Biochemist: The target is a polymerase beta nucleotidyltransferase domain-containing protein from Bacillota.

Target sequence: MIRASGDFEEIFGVHAAQMLEICRAIKALPDVEKIVLFGSFAKGNAKKQSDIDLAVFFDASDARLLRQYRQLARICVNATLDIQVQPFHTYELATPCGIIEEIEAYGLELCP

Starting antibody Fv: VH: QVQLVQSGAEVKKPGASVKVSCKASGYKTTGSPINWVRQAPGQGLEWIGWIFPIAGIIKYNEKFKGRVTMTRDTSISTAYMELSRLRSDDTAVYYCATLDLLPSEGREYWGQGTLVTVSS VL: DIQMTQSPSSLSASVGDRVTITCKASQNVIDELAWFQQKPGKAPKALIYSADNLFSGVPSRFSGSGSGTDFTLTISSLQPEDFATYYCQQSEDLPLTFGQGTKLEIK

This is the structural model for those sequences.
């Protein structure tokens, strides 16, 4: 089950302030329902070369997906760590397979 | 640097299917979609569809819906496009591409193209 | 579908000329327009994104302008390597659609 994240400094270390700024900017986009951290940072086993994996769930039509991806990528472009951002529609949570199963198992919701 | 390497040229008869592969090397799969675009001889470019490899999200151009299937295998960083019930007017070079137009990467990546020839 | 119409379909120009190619969308695409260059036997190469931004490594003689439905690619001083076919492409709505192309020939 996706849980709320704890302290950004504990998760992101020196990058915490930047990640908070990015999370707030993503929440400001139209139709954002949920931002979920997954992967090694969510598990607590990130290494120096690890990417930050973000899933962003939108409550809008699938026709907007490319625009939504571009908006996310623009927000993340200047991060000091490589952010792997992926847009999803909120209904994707109803059919957990593949990456959604990982998100459901140990995803951490950011900026709820 | 990223390369998209496609499978080799194919010659098919009408009614057959073709499956073209597109392997990303030098770069792991990202949130960017992999697009499939074709170009018939002497003609312009036509978008077939995209797949977001991490999420598995797929969109097809309605012109091809029912004949096209896009898949991927993230473990080998490879996307596939299969076109069925081939016709002679499906003869084209098929490209995979990341049409990532964002400034952060400053790049677009295209495969070398796969010529598919459909003839009786 | 959003139709993209390029003008001219072909043109002849000399090295050093200023060349302008236009692209008209059938619906508002805001600034979601890209320009591509393609040489015979090669995959397309992206030049411009978001109407007026150059991709990394693209010479500054290329520039783009426009918004909404009317867009222009300009080459300020043609070089021998610029003789190619040019395509515009919108990404505002699905399906992604390309213009029919503009063939730029030497003369």
């Amino acid at each position: 089950m996706i849980r709320a994240s704890g302290d950004f400094e504990e998760i992101f270390g020196v990058h915490a302030a930047q990640m908070l700024e990015i999370c707030r900017a993503i929440k400001a986009l139209p139709d954002v329902e949920k931002i979920v951290l997954f992967g090694s940072f969510a598990k607590g086993n990130a290494k120096k070369q690890s990417d930050i994996d973000l899933a962003v769930f939108f409550d809008a039509s699938d026709a907007r997906l490319l625009r939504q991806y571009r908006q996310l990528a623009r927000i993340c472009v200047n991060a000091t760590l490589d952010i792997q951002v992926q847009p999803f529609h909120t209904y994707e949570l109803a059919t957990p397979c593949g990456i959604i199963e990982e998100i459901e198992a140990y995803g951490l919701e950011l900026c709820p | 640097q990223v390369q998209l390497v496609q499978s080799g040229a194919e010659v098919k008869k009408p009614g057959a299917s073709v499956k073209v592969s597109c392997k990303a090397s030098g770069y792991k799969t990202t949130g960017s979609p992999i697009n499939w675009v074709r170009q018939a001889p002497g003609q312009g470019l036509e978008w077939i569809g995209w797949i977001f490899p991490i999420a598995g999200i797929i969109k097809y151009n309605e012109k091809f819906k029912g004949r096209v299937t896009m898949t991927r295998d993230t473990s080998i960083s490879t996307a596939y496009m299969e076109l069925s019930r081939l016709r002679s007017d499906d003869t084209a070079v098929y490209y995979c591409a990341t049409l990532d137009l964002l400034p952060s990467e400053g790049r677009e990546y295209w495969g070398q193209g796969t010529l598919v020839t459909v003839s009786s | 579908d959003i139709q993209m119409t390029q003008s001219p379909s072909s043109l002849s120009a000399s090295v050093g000329d200023r060349v302008t190619i236009t692209c008209k969308a059938s619906q508002n695409v805001i600034d979601e327009l890209a320009w591509f260059q393609q040489k015979p036997g090669k995959a397309p190469k992206a030049l411009i994104y978001s109407a007026d931004n150059l991709f990394s490594g693209v010479p500054s003689r290329f520039s783009g302008s426009g918004s909404g439905t009317d867009f222009t690619l300009t080459i300020s001083s043609l070089q021998p390597e610029d003789f190619a076919t040019y395509y515009c492409q919108q990404s505002e709505d699905l399906p992604l659609t390309f213009g029919q192309g503009t063939k730029l020939e030497i003369k």

Structural biologist: All structures and binding outcomes here are computed, not measured.

Biochemist: What does H:F52Y do?

Structural biologist: It is predicted to destabilize the complex severely. H: and L: mark the antibody's heavy and light chains, each numbered sequentially; target residues have no prefix. H:F52, in CDR-H2, rests against L65 and Y69 on a target helix. Tyrosine yields no reliable binding geometry, perhaps because its hydroxyl fits poorly in this nonpolar patch.

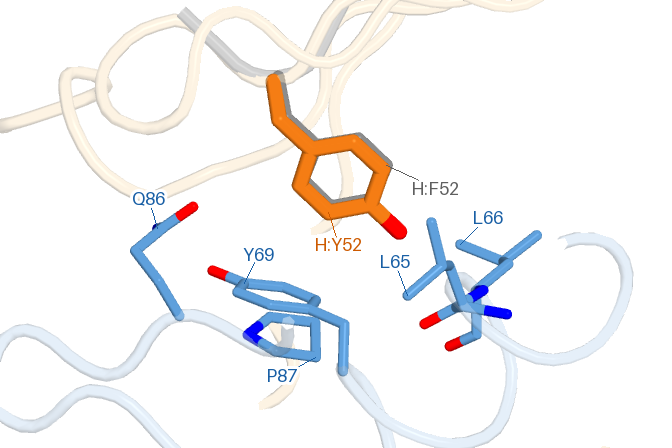
H:F52Y near target L65 and Y69, with the old side chain gray, the new one orange and target residues blue. Dashes in these pictures mark polar contacts in a single prediction; the discussion ignores those that don't recur across predictions.

Biochemist: And L:S91P+L:E92G, in CDR-L3?

Structural biologist: That variant ranks far worse. Originally L:S91 hydrogen-bonds to R70 and L:E92 forms a salt bridge with R67; afterwards the antibody cannot be placed with confidence. Losing those polar groups or reshaping the loop could be responsible.

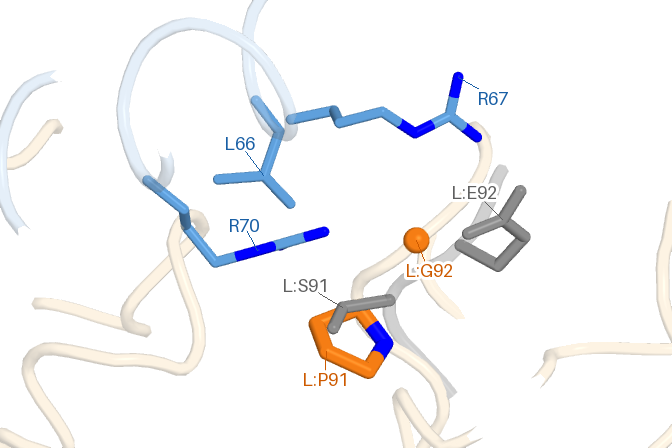
L:S91P+L:E92G laid onto the earlier pose, near R67 and R70.

Biochemist: What about L:L96F, in the same loop?

Structural biologist: Predicted affinity is essentially unchanged. Leucine only grazes L66, whereas phenylalanine lies against both A63 and L66. The extra contact brings no evident benefit, so the starting design remains the current lead.

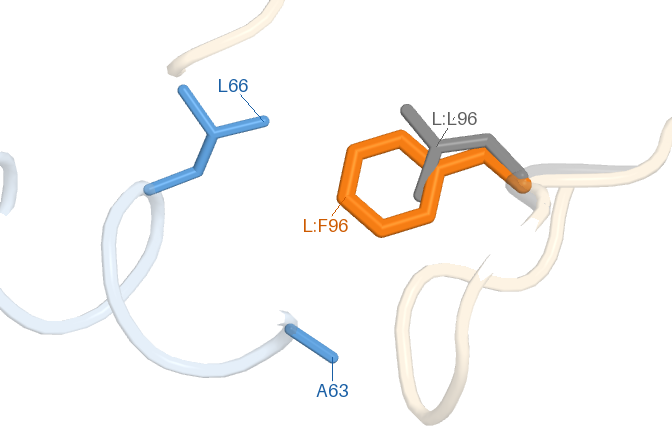
L:L96F near A63 and L66, with the old binder laid onto the new pose.

Biochemist: How does H:I57H fare?

Structural biologist: The modelled interface improves, making this the current lead. In CDR-H2, isoleucine leans on F88 in a target strand. Histidine meets L65 and hydrogen-bonds to the backbone of P87, which isoleucine's side chain cannot do. That bond plausibly helps, although contacts elsewhere also shift.

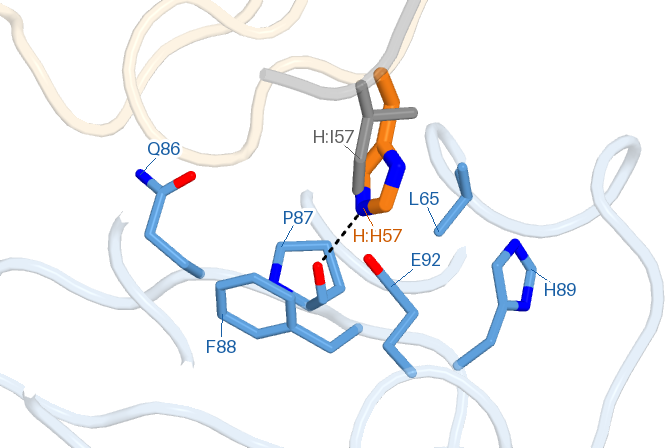
H:I57H near L65, P87 and F88.

Biochemist: What happens with H:L101F+H:L102E, in CDR-H3?

Structural biologist: Predicted affinity rises, and both edits join the current lead. H:L101 contacts R70, while phenylalanine spreads along the helix over R70, A73, R74 and V77. H:102 gives up A73 and, as glutamate, just brushes V77. The ring's broader coverage is a likely explanation, but neither edit is tested alone.

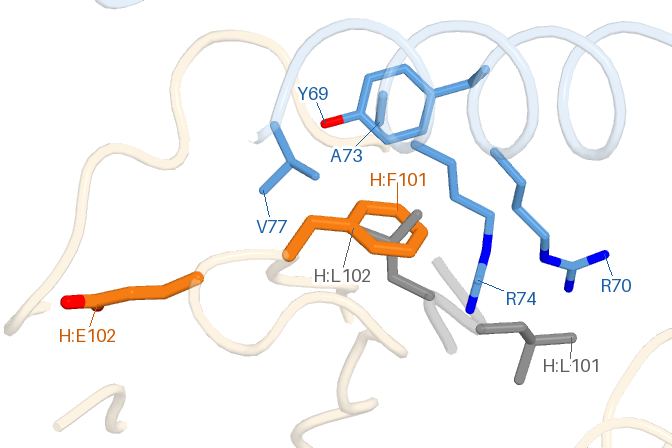
H:L101F+H:L102E near R70, A73, R74 and V77, with the old binder laid onto the new pose.

Biochemist: And H:I54F, in CDR-H2?

Structural biologist: It ranks worse than the current lead. Isoleucine sits against Q86; phenylalanine keeps that contact and also reaches F38 and I99. The contacts don't explain the decline.

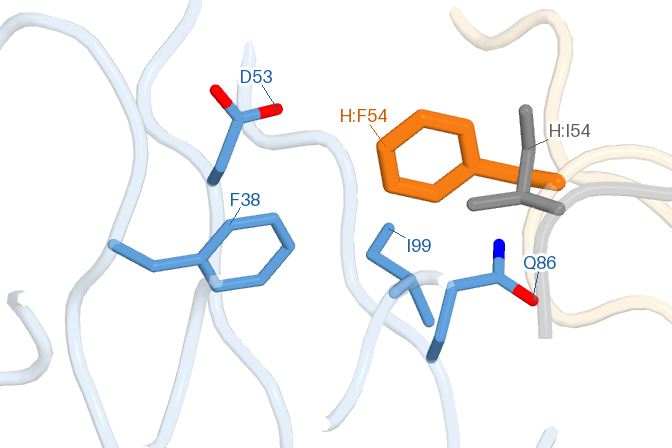
H:I54F near F38, Q86 and I99.

Biochemist: Suppose it is H:I54F+H:A55S?

Structural biologist: The modelled interface deteriorates here too. The ring again reaches F38 and I99, while serine keeps alanine's contact with F88 but loses Q86. New hydrogen bonds elsewhere, including H:H57 to E92, don't bring it level with the current lead.

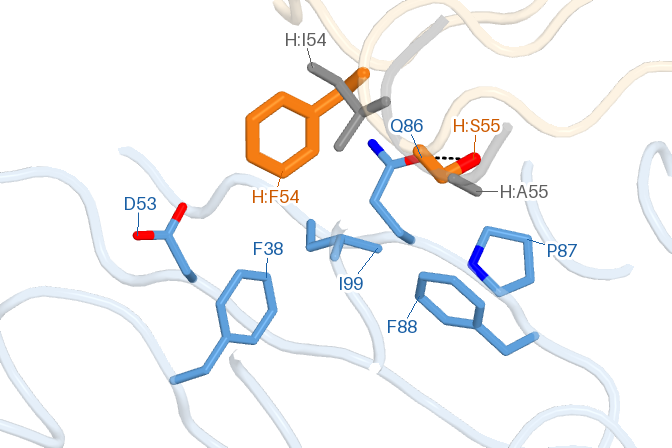
H:I54F+H:A55S near F38, Q86, F88 and I99.

Biochemist: What does H:E102M give?

Structural biologist: About the same ranking, so glutamate stays. Methionine settles against R74 and V77, where glutamate hardly reaches V77, but H:F101 loses A73 and R74. The neighbours may simply be trading coverage of one helix.

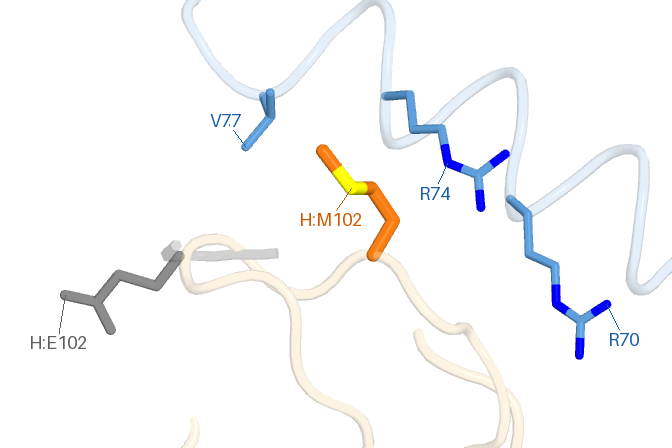
H:E102M near R74 and V77, with the old binder laid onto the new pose.

Biochemist: And reverting with H:H57I?

Structural biologist: Predicted affinity falls. Isoleucine retains L65 and F88 and adds E92, but the hydrogen bond to the P87 backbone disappears. This supports the idea that histidine contributes through that bond, and it stays.

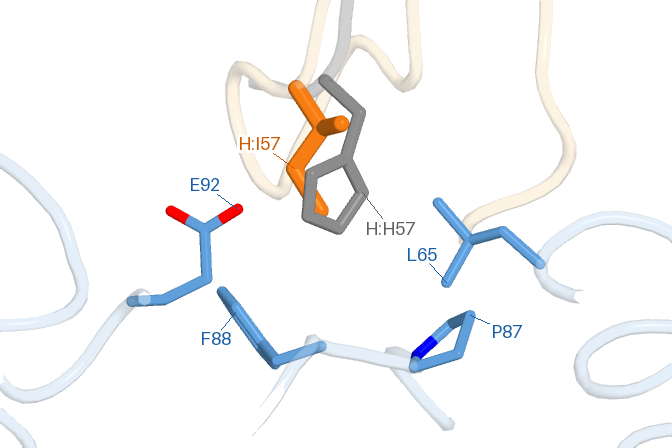
H:H57I near L65, P87, F88 and E92.

Biochemist: How about L:E32F+L:S50G?

Structural biologist: The modelled interface is neither better nor worse, and the pair is not kept. In CDR-L1, L:E32 forms salt bridges with R64 and R67; phenylalanine instead lies against those arginines, possibly compensating through cation–π contact. L:50, in CDR-L2, only skims R67 either way.

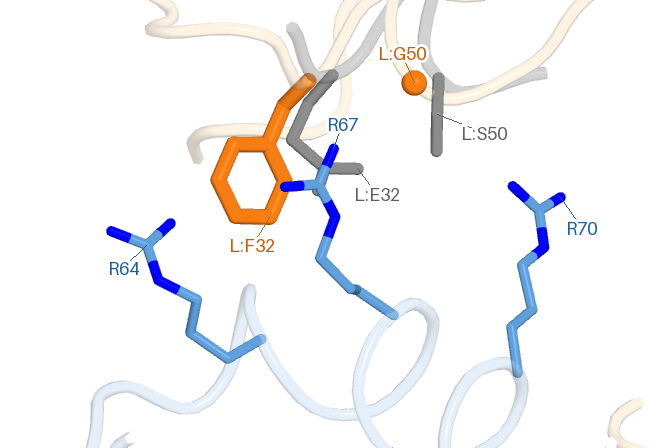
L:E32F+L:S50G near R64 and R67.

Biochemist: What comes of H:T30N+L:S91W?

Structural biologist: The pair is predicted to destabilize the complex. H:30, in CDR-H1, stays on the fringe of Q84 and Q86. L:S91 makes only faint contact with A63 and R70, whereas tryptophan presses against L66 and R70, and H:F101 loses R74. Crowding is possible, though neither edit is isolated.

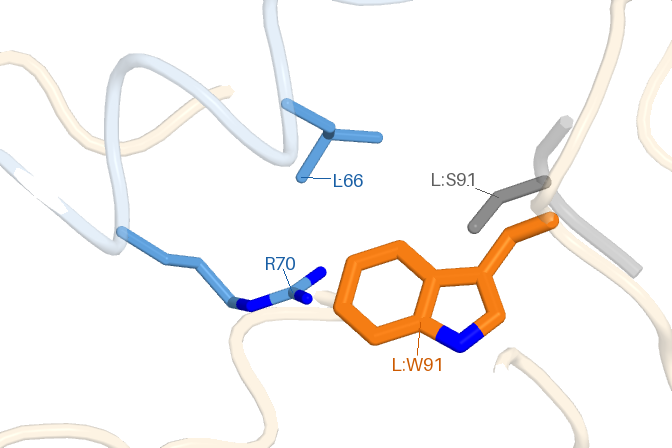
L:S91W near L66 and R70.

Biochemist: And H:F52H+L:E32W?

Structural biologist: Predicted affinity falls sharply. The pose shifts: H:52 leaves L65 for Y69 and Q86, and L:32 exchanges its salt bridges to R64 and R67 for contact with R70 and R74. H:H57 also loses its bond to P87. Either edit could drive the rearrangement.

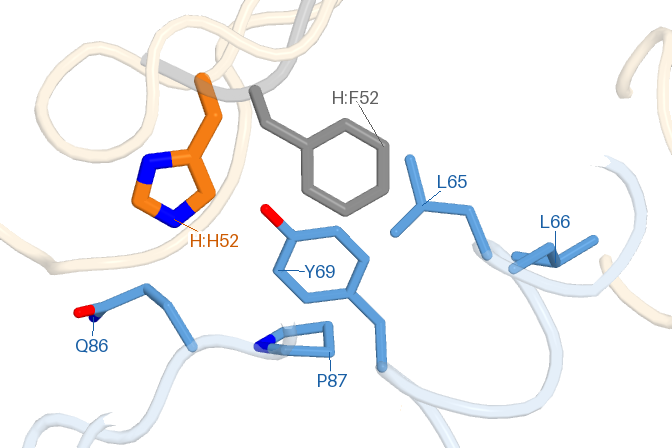
H:F52H near L65, Y69 and Q86.

Biochemist: Where does H:G31K+H:H57N land?

Structural biologist: It ranks much worse. The backbone of H:G31, in CDR-H1, hydrogen-bonds to Q86; lysine loses that and rests against Q84. Asparagine at H:57 keeps L65 but neither F88 nor the P87 bond, so polarity alone seems not to reproduce histidine's fit. Both changes loosen the modelled hold on this strand.

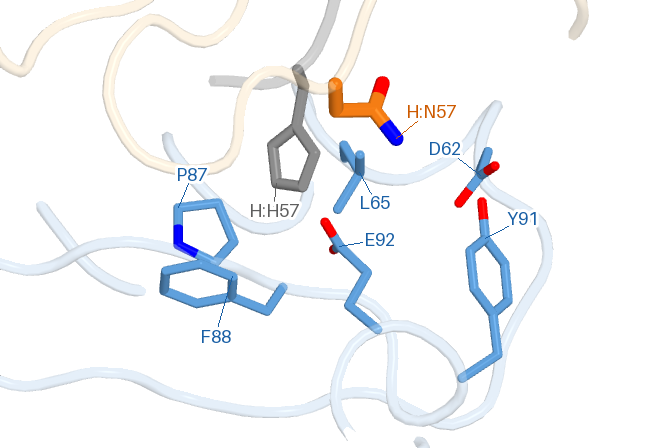
H:H57N near L65, P87 and F88.

Biochemist: What about H:G31N+H:F52Y?

Structural biologist: The modelled interface deteriorates greatly. Asparagine replaces glycine's backbone bond to Q86 with a hydrogen bond to Q84. Tyrosine keeps L65 and adds P87, while H:H57 loses its bond there. Since H:F52Y alone also fares badly in the starting design, it may account for much of this.

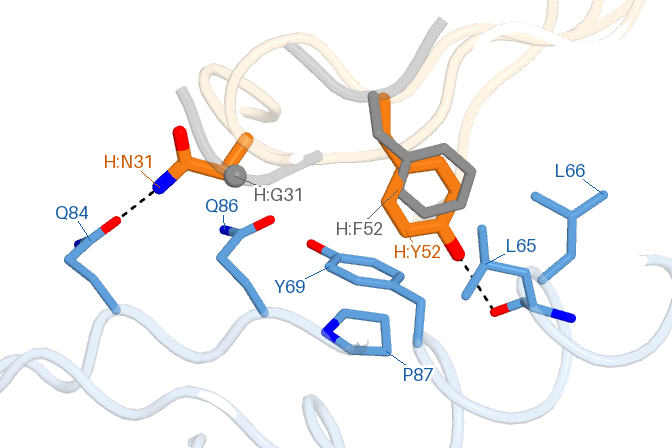
H:G31N+H:F52Y near L65, Q84, Q86 and P87.

Biochemist: And H:G106S+L:E92Y?

Structural biologist: Predicted affinity holds steady, and the current lead stands. H:106, in CDR-H3, makes no lasting target contact as glycine or serine. L:E92 now pairs with R64; tyrosine trades that salt bridge for side-chain contact and a backbone hydrogen bond with the same arginine, apparently an even exchange.

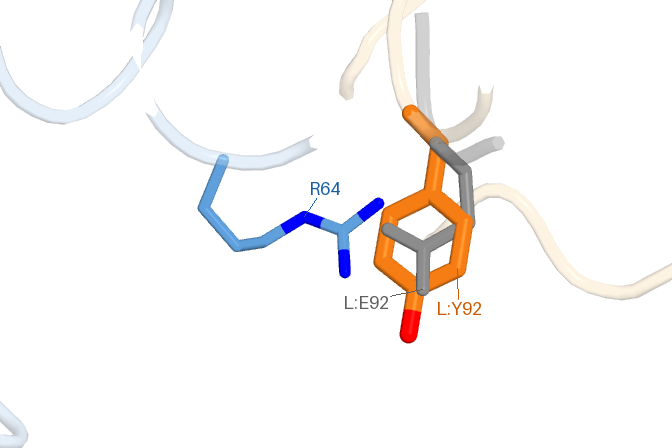
L:E92Y near R64.

Biochemist: What does H:P103T+H:G106E do?

Structural biologist: It is predicted to stabilize the complex, and becomes the current lead. Neither original CDR-H3 residue engages the target consistently. Threonine lightly touches V77 and N78, while glutamate lies along R70 and forms salt bridges with R70 and R74. Charge pairing is the likelier source of the gain, though removing proline may also alter the loop.

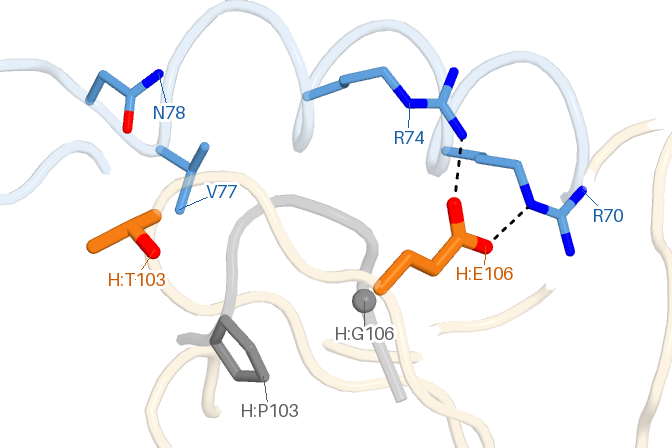
H:P103T+H:G106E near R70, R74, V77 and N78.

Biochemist: How does H:I54F behave in this background?

Structural biologist: It ranks worse again. Like isoleucine it contacts Q86, but H:G31 and H:A55 lose their interactions with that residue, and H:W50 loses L65. The larger ring may be displacing its neighbours.

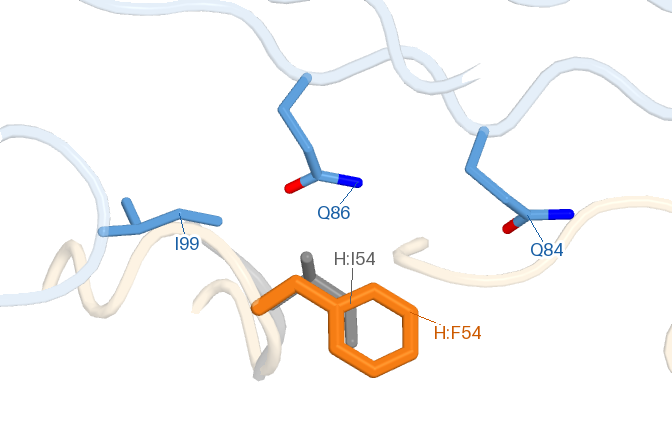
H:I54F near Q84, Q86 and I99.

Biochemist: And L:F55Y, in CDR-L2?

Structural biologist: The ranking is about level, and the edit is not kept. Either ring only grazes R70, so the hydroxyl seems to have little to engage.

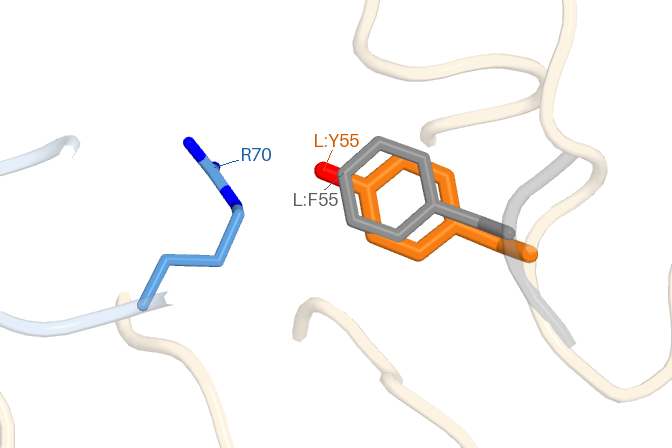
L:F55Y near R70.

Biochemist: Which design is best overall?

Structural biologist: The one carrying H:I57H+H:L101F+H:L102E+H:P103T+H:G106E, with its light chain unchanged. It ranks far better than the start, and its interface is predicted with confidence.

Final design: VH: QVQLVQSGAEVKKPGASVKVSCKASGYKTTGSPINWVRQAPGQGLEWIGWIFPIAGHIKYNEKFKGRVTMTRDTSISTAYMELSRLRSDDTAVYYCATLDFETSEEREYWGQGTLVTVSS VL: DIQMTQSPSSLSASVGDRVTITCKASQNVIDELAWFQQKPGKAPKALIYSADNLFSGVPSRFSGSGSGTDFTLTISSLQPEDFATYYCQQSEDLPLTFGQGTKLEIK

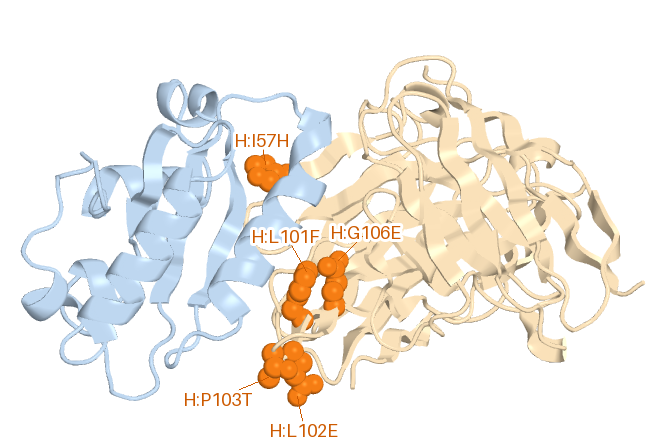
The whole final complex, with the target pale blue, the binder pale orange and side chains that differ from the start as orange spheres.

Biochemist: What does this target want from a binder?

Structural biologist: The predictions favor nonpolar and aromatic side chains over L65, L66 and Y69, supplied by H:P33, H:W50 and H:F52, with H:S32 hydrogen-bonding to Y69. Further along the helix, H:F101 covers R70, A73 and V77. The strand suits compact residues and backbone hydrogen bonds: H:G31 to Q86 and H:H57 to P87, with H:I54 and H:A55 alongside.

Complementary charges surround this core. H:E106 pairs with R70 and R74, which L:Y49 also contacts; L:D31, L:E32 and L:E92 serve R64 and R67; and H:K59 meets D62. Phenylalanine at L:32 or tyrosine at L:92 appears tolerated, without gain.

The predictions argue against tyrosine at H:52, phenylalanine at H:54 and giving up histidine at H:57. Replacing H:G31 or L:S91 also looks risky, though that evidence comes only from combined edits. Added contact alone does not reliably raise predicted affinity.